# Mutating a minibinder against a Rhodococcus PH domain protein

Our target was a Pleckstrin Homology (PH) domain-containing protein from Rhodococcus.

Target sequence: MAELKRSETDLNVTFTWWEALLVRRTELVIPRSSIARVDVLPGWTSEILGFRNGLVISKFLKVGTFTHPRGITRLVVMRRGEPLLRIVLRGQTAGDEFDELLISASNANDIGGVLQQVQQS

Starting binder: SDEAYEEAKSVIAFFIENNGEDDPEILREAISKAERALEKAKDEGASPDVIEFLEALIKILKERLQ

Modelled complex:
């Protein structure tokens, strides 16, 4: 399961060995200044993600990169039964490659709450 | 061990290459491959991370098949 850690300046996502194969990286470092919005969801979302490049088991697991025909690119590590953190990135800023992140993690509620409070203040 | 990791990667690759969408035969073959990989991983004393992944994957695939 992917792990979320925050610092004053960054959000770090560390992927498990099998997730890393699918998202083609072992970690992702996200400057907090590049985060436009954070949503904390209680679990799985049915949002249509577009063109699939990864592992999908409907209603249970989605891991990979997904590109909507309109050009929205998402990194997704989502599994049933886990809290889901949705991170909307400012356009051409952090990492360049992704517009949104959808990450299931056991601490997603804690991390999301902290990020939402900082951005609202 | 390296063999258990390679077997687990092979199962992932198989499912992705065959785009295991709604095809019961692909799901059954993925389950069969994953079960063989799990048995080998347990026999070799592979990392708990590999064993846990394979067990979770098999459970998910079987539930999807139902």
């Amino acid at each position: 399961m992917a792990e979320l850690k925050r610092s004053e300046t960054d959000l770090n996502v560390t992927f498990t060995w099998w997730e890393a194969l699918l998202v083609r990286r072992t970690e992702l470092v996200i400057p907090r200044s590049s985060i436009a919005r954070v949503d904390v969801l209680p679990g799985w979302t049915s949002e249509i993600l577009g063109f699939r490049n990864g592992l999908v088991i409907s209603k249970f697991l989605k891991v990979g990169t997904f590109t909507h025909p309109r050009g929205i690119t998402r990194l997704v590590v989502m599994r049933r039964g886990e809290p889901l953190l949705r991170i909307v990135l400012r356009g051409q800023t952090a990492g360049d490659e992704f517009d949104e992140l959808l990450i299931s993690a056991s601490n997603a509620n804690d991390i999301g709450g902290v990020l939402q409070q900082v951005q609202q203040s | 061990s390296d063999e258990a990791y390679e077997e687990a990667k092979s199962v992932i690759a198989f499912f992705i290459e065959n785009n295991g969408e709604d095809d019961p035969e692909i799901l059954r073959e993925a389950i069969s491959k994953a079960e063989r990989a799990l048995e080998k991983a347990k026999d070799e004393g592979a990392s708990p991370d590999v064993i846990e992944f394979l067990e979770a994957l098999i459970k998910i695939l079987k539930e999807r098949l139902q």

Every structure and binding change you will meet here was predicted by computer, and none was measured in the lab.

## Y5T+F15H+E21K+R64Q

We began with four binder residues. Tyr5 rested on the target's Trp17, Phe15 on its Leu55 and Ile57, and Arg64 on Ile57, while Glu21 formed a salt bridge with its Arg52.

In predicted binding, this mutant underperformed the parent sequence, our best design at the time. It had no reliable pose, perhaps because it shed hydrophobic surface and put a positive charge beside an arginine.

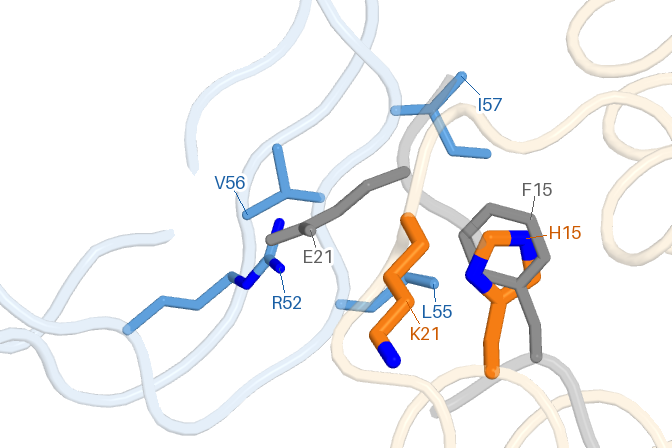
F15H and E21K near target Arg52, Leu55 and Ile57, with old side chains gray, new ones orange and target residues blue. Throughout, dashed lines are the polar contacts of just the one model drawn; the text follows the consensus of the predictions, so the two can differ.

## K9Y+F53I+I60W+E63M

Here the binder's Lys9 lay against target Leu21, Phe53 against Trp17 and Trp18, Ile60 against Ile57 and Phe60, and Glu63 against Phe60.

The bottom line was poorer predicted binding, with no dependable placement. Added hydrophobic bulk, it seemed, was no substitute for fit.

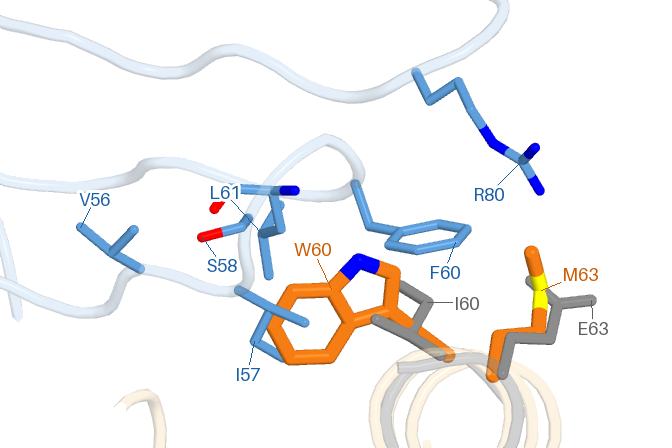
I60W and E63M, laid onto the earlier pose, near target Ile57 and Phe60.

## A56E+E63A

The binder's Ala56 had no steady partner, and Glu63 leaned on target Phe60.

When assessed, this mutant far outperformed the parent sequence in the prediction and replaced it. Binder Glu56 formed a salt bridge with target Arg79, Ala63 kept the Phe60 contact, and Ile16 reached target Leu55. Either the new charge pair or removing a carboxylate beside an aromatic ring could have helped.

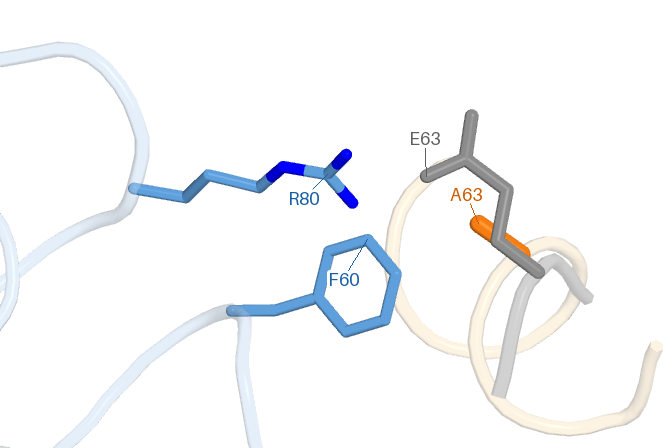
E63A with target Phe60 and Arg80.

## F15M+D49N+F53L+I60Y

Binder Phe15 covered target Leu55 and Ile57, Asp49 grazed Trp17, Phe53 met both tryptophans, and Ile60 met Ile57 and Phe60.

The mutant was predicted to bind far less strongly than the parent sequence and could not be placed with confidence. Reshaping three hydrophobic contacts at once probably spoiled the fit.

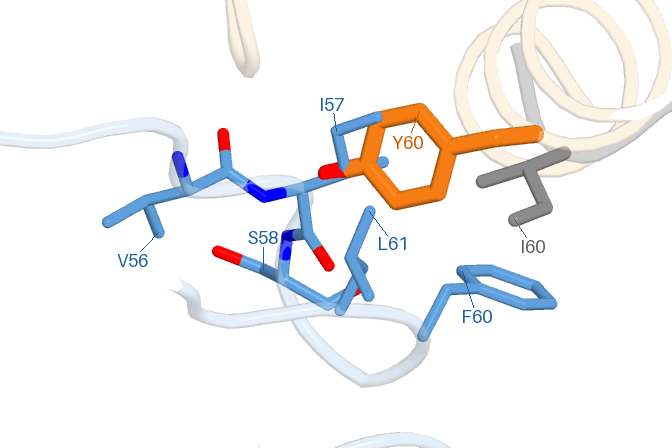
I60Y, laid onto the earlier pose, near target Ile57, Phe60 and Leu61.

## I26V+E56A+I60L+A63E

This set reverted binder Glu56, paired with target Arg79, and Ala63, on Phe60. It also changed Ile60, on target Ile57 and Phe60, and Ile26, which had no stable contact.

Its modelled binding fell far short of the parent sequence's, and no trustworthy pose emerged. Undoing the earlier gain was a likely contributor.

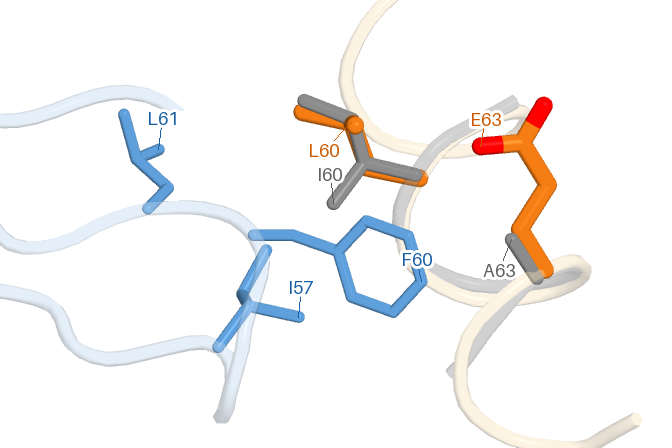
I60L and A63E near target Ile57, Phe60 and Leu61.

## I16V+E21K

Binder Ile16 sat on target Gly54 and Leu55. Glu21 paired with the target's Arg52, touched Val56 and hydrogen-bonded to Ser58.

The upshot was poorer predicted binding. The pose shifted, bringing binder Val16 to target Trp18 and Ile12 to Leu22, while Lys21 found no steady partner. The charge reversal plausibly removed an anchor.

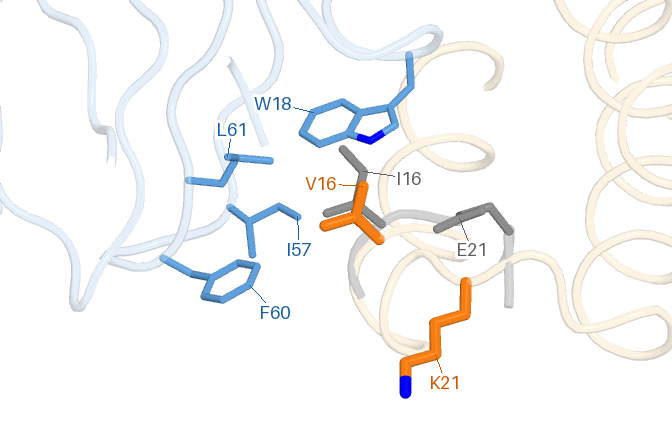
I16V and E21K, with the old binder laid onto the new pose, near target Trp18, Ile57 and Phe60.

## A8L+I12L+D49S+L57I

Binder Ala8 nestled against target Trp17. Ile12, Asp49 and Leu57 only brushed the target's Leu22, Trp17 and Ile57, respectively.

On assessment, the model put this binder far below the parent sequence, without a convincing pose. Leucine at position 8 may have crowded the tryptophan.

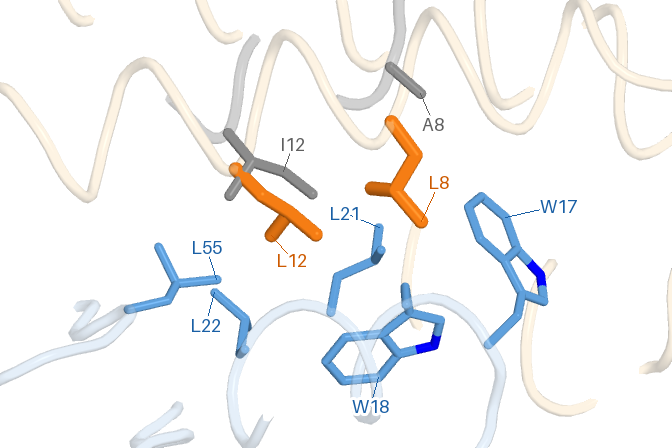
I12L and A8L near target Trp17, Trp18 and Leu22.

## N19D+R64M

Binder Asn19 just reached target Arg52, and Arg64 lay across Ile57 and Phe60.

This mutant was expected to bind much less strongly than the parent sequence. Yet binder Asp19 gained a salt bridge to Arg52, Met64 kept both contacts, and Asp49 settled on target Trp17. Glu21 lost its hydrogen bond to target Ser58, but that hardly explained so large a drop.

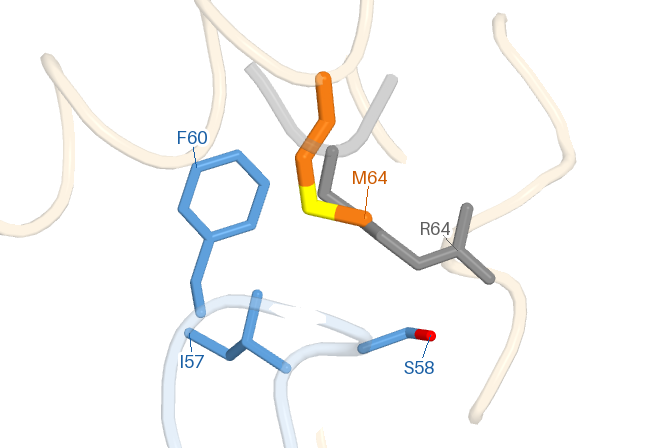
R64M with target Ile57, Ser58 and Phe60.

## I16V+A30G+V50I+R64P

Binder Ile16 touched target Gly54 and Leu55, Val50 skimmed Trp17, and Arg64 met Ile57 and Phe60. Ala30 had no lasting contact.

Predicted binding paralleled that of the parent sequence, which we kept. Binder Val16 made only light contacts, and Pro64 retained just Phe60. Ile12 gained target Trp17 and Leu22, Ile60 traded Phe60 for target Leu61, and Glu21 lost its Ser58 bond. Gains and losses may have cancelled.

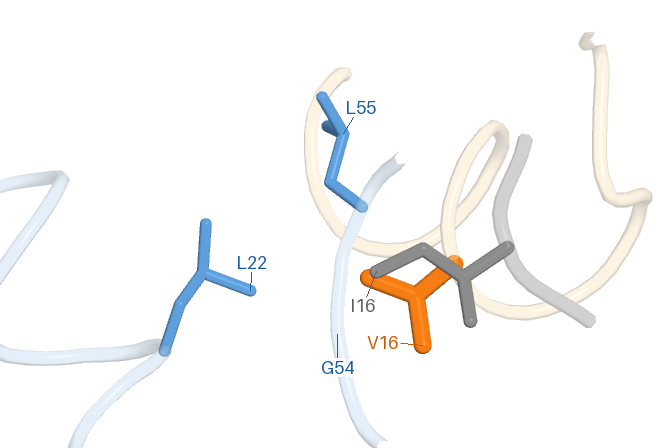
I16V with target Leu22, Gly54 and Leu55.

## Y5M+I16V+K40V+L57M

Binder Tyr5 lay on target Trp17 and Ile16 on Gly54 and Leu55. Leu57 grazed target Ile57, and Lys40 had no regular partner.

The net result was improved predicted binding, and this became the parent sequence. Binder Met5 held Trp17, Val16 loosened, and Met57 brushed target Leu55, Ile57 and Leu61. Ile12 gained both target tryptophans, and Asp22 took over the Ser58 hydrogen bond from Glu21. Flexible methionines may have let the hydrophobic face settle better.

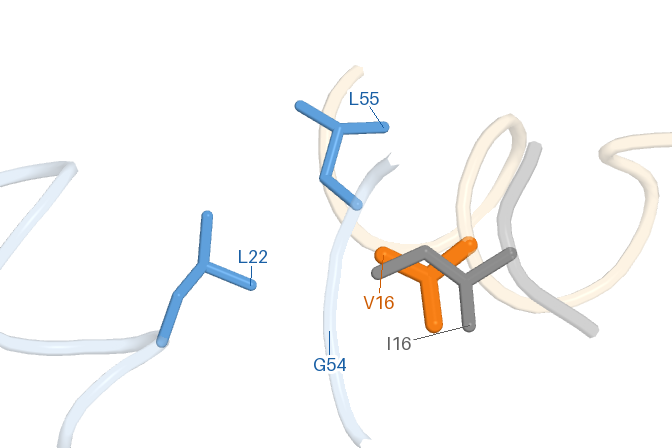
I16V near target Leu22, Gly54 and Leu55.

## F15L+L27F+E56A+R64A

Binder Phe15 covered target Leu55 and Ile57, and Arg64 spanned Ile57, Ser58 and Phe60. Glu56 now hardly reached target Arg79, and Leu27 had no firm contact.

Once assessed, this binder outperformed the parent sequence in the model and was carried forward. Binder Leu15 kept Leu55, Ala64 kept Phe60, and Phe27 picked up Ile57. Asn19 gained target Val56 and a hydrogen bond to the Gly54 backbone. Trimming large side chains may have let the loop approach, and Glu56 appeared dispensable here.

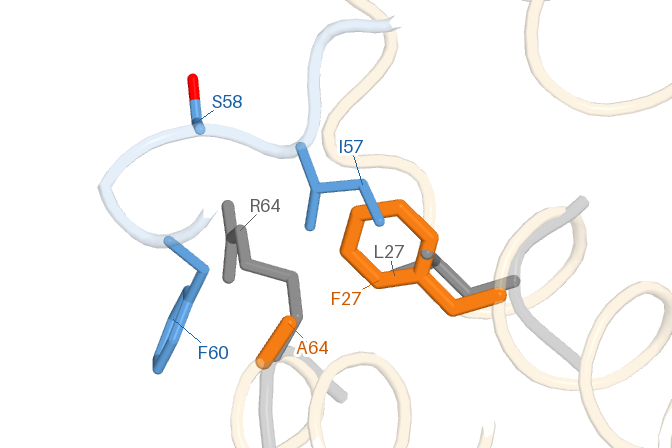
R64A and L27F near target Ile57, Ser58 and Phe60.

## M57Y+A63W

Binder Met57 lightly touched target Leu55, Ile57 and Leu61, and Ala63 sat on Phe60.

The mutant was computed to bind far less strongly than the parent sequence. Binder Tyr57 pressed on target Trp18, Leu55 and Leu61, Trp63 stayed on Phe60, and Asp22 added contacts with Ser58. But Asn19 lost its Gly54 bond and Val56 packing, suggesting that the rings wedged the loop out of position.

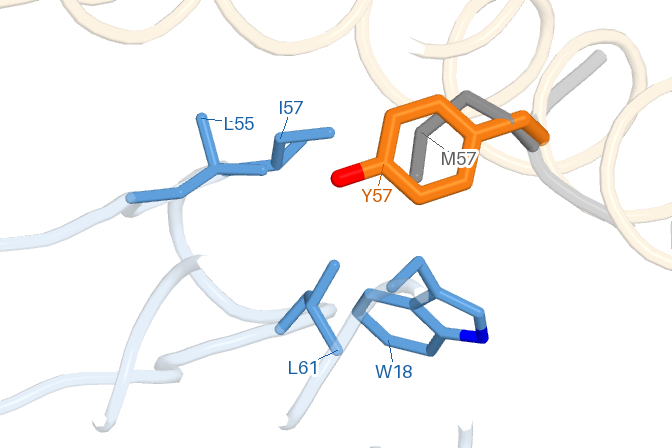
M57Y among target Trp18, Leu55, Ile57 and Leu61.

## V16A+L61V+A63K+A64P

Binder Val16 touched target Leu55, Leu61 touched Ile57, and both alanines met Phe60.

This mutant's predicted binding underperformed the parent sequence. Binder Lys63 and Pro64 held Phe60, with Pro64 adding Ile57, but Ala16 and Val61 made only faint contact. Ala8 left target Trp17, and Asn19 lost its bonds to the Gly54 and Val56 backbone. The shortened side chains may have left the interface underfilled.

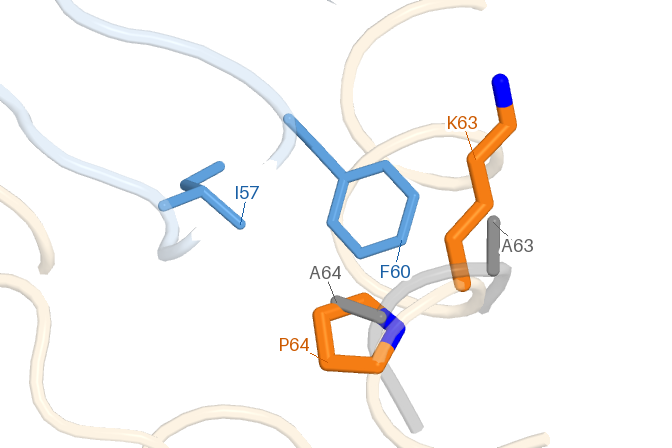
A64P and A63K with target Ile57 and Phe60.

## M5Y+A8V+L15A+G20I

Binder Met5 and Ala8 shared target Trp17, Leu15 lay on Leu55, and Gly20 skimmed Arg52.

The verdict was much poorer predicted binding, with no credible pose. Branched residues may have crowded position 8 and stiffened the loop, while Ala15 offered less hydrophobic surface.

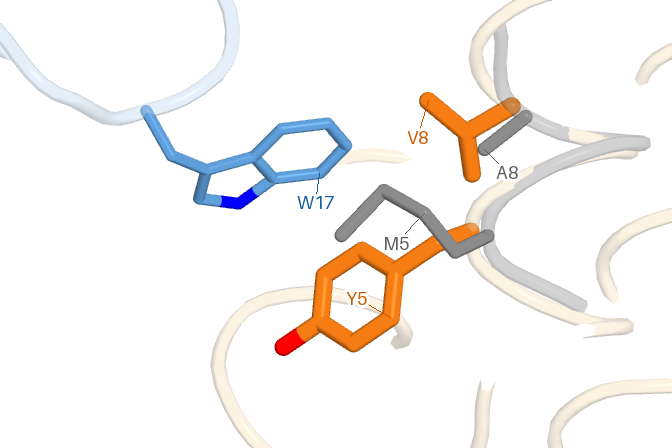
M5Y and A8V beside target Trp17.

## M57Y+A63E

We returned to binder Met57, brushing target Leu55, Ile57 and Leu61, and Ala63, on Phe60.

Assessed in the model, this binder trailed the parent sequence badly. Binder Tyr57 again packed against target Trp18, Leu55 and Leu61, and Glu63 touched Phe60. However, Val16 lost target Leu55, Asn19 lost Val56, and Asp49 lost a backbone hydrogen bond with Trp17. Tyrosine looked too bulky, though both of its tests also enlarged position 63.

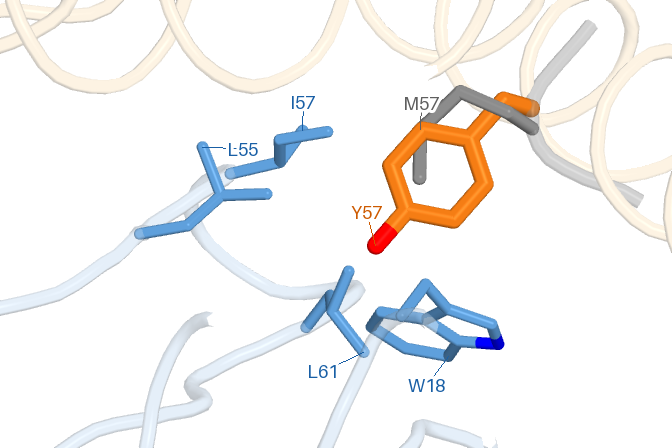
M57Y near target Trp18, Leu55 and Leu61.

## V16I+D22E+F27H+F53T

Binder Val16 met target Leu55, Asp22 hydrogen-bonded to Ser58, Phe27 covered Ile57, and Phe53 lay on both tryptophans.

The mutant was predicted to bind much more weakly than the parent sequence. Binder Glu22 and Thr53 made hydrogen bonds to target Ser58 and Trp17, but His27 scarcely reached Ile57. Ile16 moved to target Leu22, and Leu15 lost Leu55. Polar contacts apparently could not repay the lost hydrophobic packing.

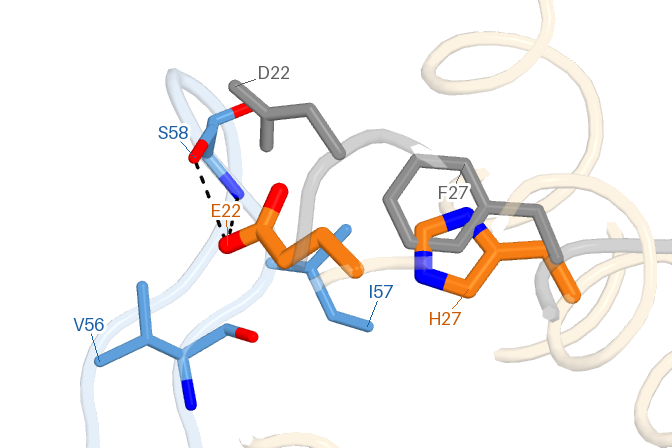
D22E and F27H near target Val56, Ile57 and Ser58.

## I12Q+D22S

Binder Ile12 sat among target Trp17, Trp18 and Leu22, and Asp22 bonded to Ser58.

Modelled binding lagged far behind the parent sequence's. Binder Gln12 kept only Trp18, adding a bond to its backbone, and Ser22 had no steady partner. Lys9, Leu15 and Asn19 also lost packing. A polar amide probably suited this greasy patch poorly, though losing the Ser58 bond could also have mattered.

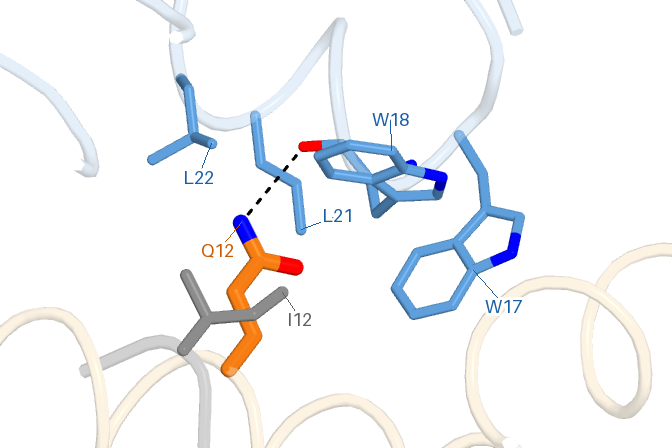
I12Q among target Trp17, Trp18, Leu21 and Leu22.

## I12L+V16I+N19Y+F53W

Binder Ile12 touched target Trp17, Trp18 and Leu22, Val16 touched Leu55, and Phe53 both tryptophans. Asn19 packed against target Arg52 and Val56 and bonded to the Gly54 and Val56 backbone.

It came down to far poorer predicted binding. Binder Trp53 kept both tryptophans, but Leu12 slid to target Leu21 and Leu22, and Ile16 to Leu22. Tyr19 merely grazed Arg52, probably too large to nestle against the strand.

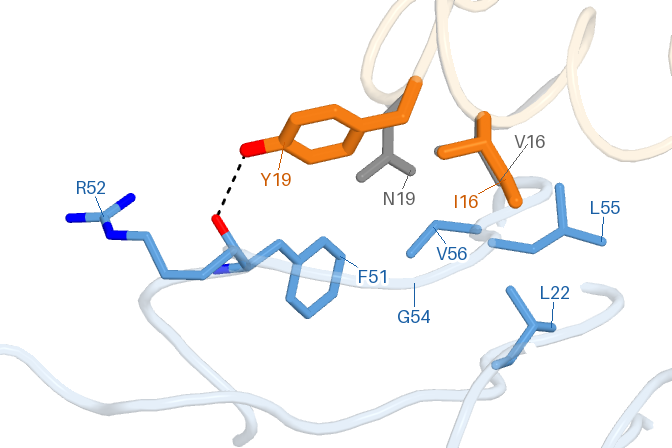
N19Y and V16I near target Leu22, Arg52, Gly54 and Val56.

## I12L+N19S

Again we started from binder Ile12, on the target's tryptophans and Leu22, and Asn19, bonded to its Gly54 and Val56 backbone.

When assessed, this binder outperformed the parent sequence in the prediction and was kept. Binder Leu12 rested on Trp18, while Ser19 touched target Leu55 and bonded to the Val56 backbone. Gly20 added a backbone-to-backbone bond with Val56, and Met57 packed against target Trp18 and Leu61, although Lys9 left Leu21 and Val16 left Leu55. The small serine may have drawn the loop closer, but neither mutation was tested alone.

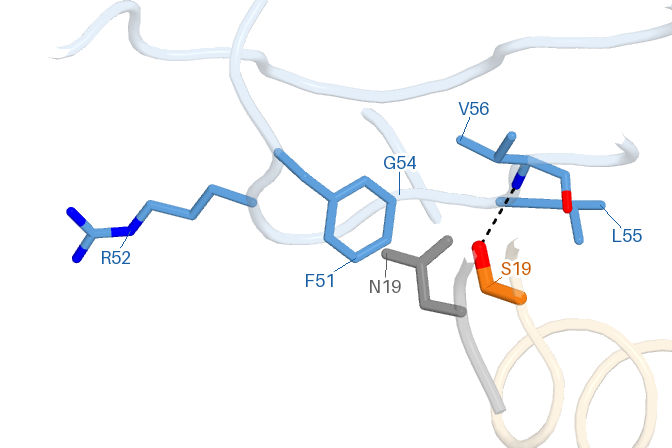
N19S near target Gly54, Leu55 and Val56.

## What the predictions favored

That mutant was the overall best, with a confidently modelled interface and far better predicted binding than the start.

Final binder: SDEAMEEAKSVLAFLVENSGEDDPEIFREAISKAERALEVAKDEGASPDVIEFLEAMIKILKAALQ

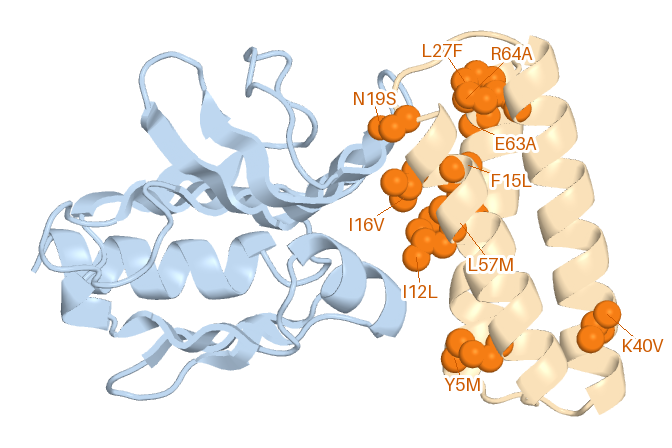
The final complex, with the target pale blue, the binder pale orange and side chains that differ from the start as orange spheres.

Because mutations always came in groups, these preferences remained inferences. Around the target's helical Trp17 and Trp18, the predictions favored snug, mostly nonpolar packing from binder Met5, Ala8, Leu12, Phe53 and Met57. Target Leu55 was met by binder Leu15, and target Ile57 by binder Ile60 and Leu61. At target Phe60, they favored Ile60 with small alanines at 63 and 64. Along the target's strand, they favored a compact loop, with Ser19 and Gly20 hydrogen-bonding to the Val56 backbone.

The changes to avoid, judging by the mutants predicted to bind worse, were larger residues at binder positions 8 and 63, tyrosine at 19 or 57, glutamine at 12, lysine at 21, and replacing Phe53 or Ile60. An extra salt bridge did not guarantee a gain. Overall, the predictions favored close hydrophobic fit and backbone hydrogen bonds over added bulk or charge.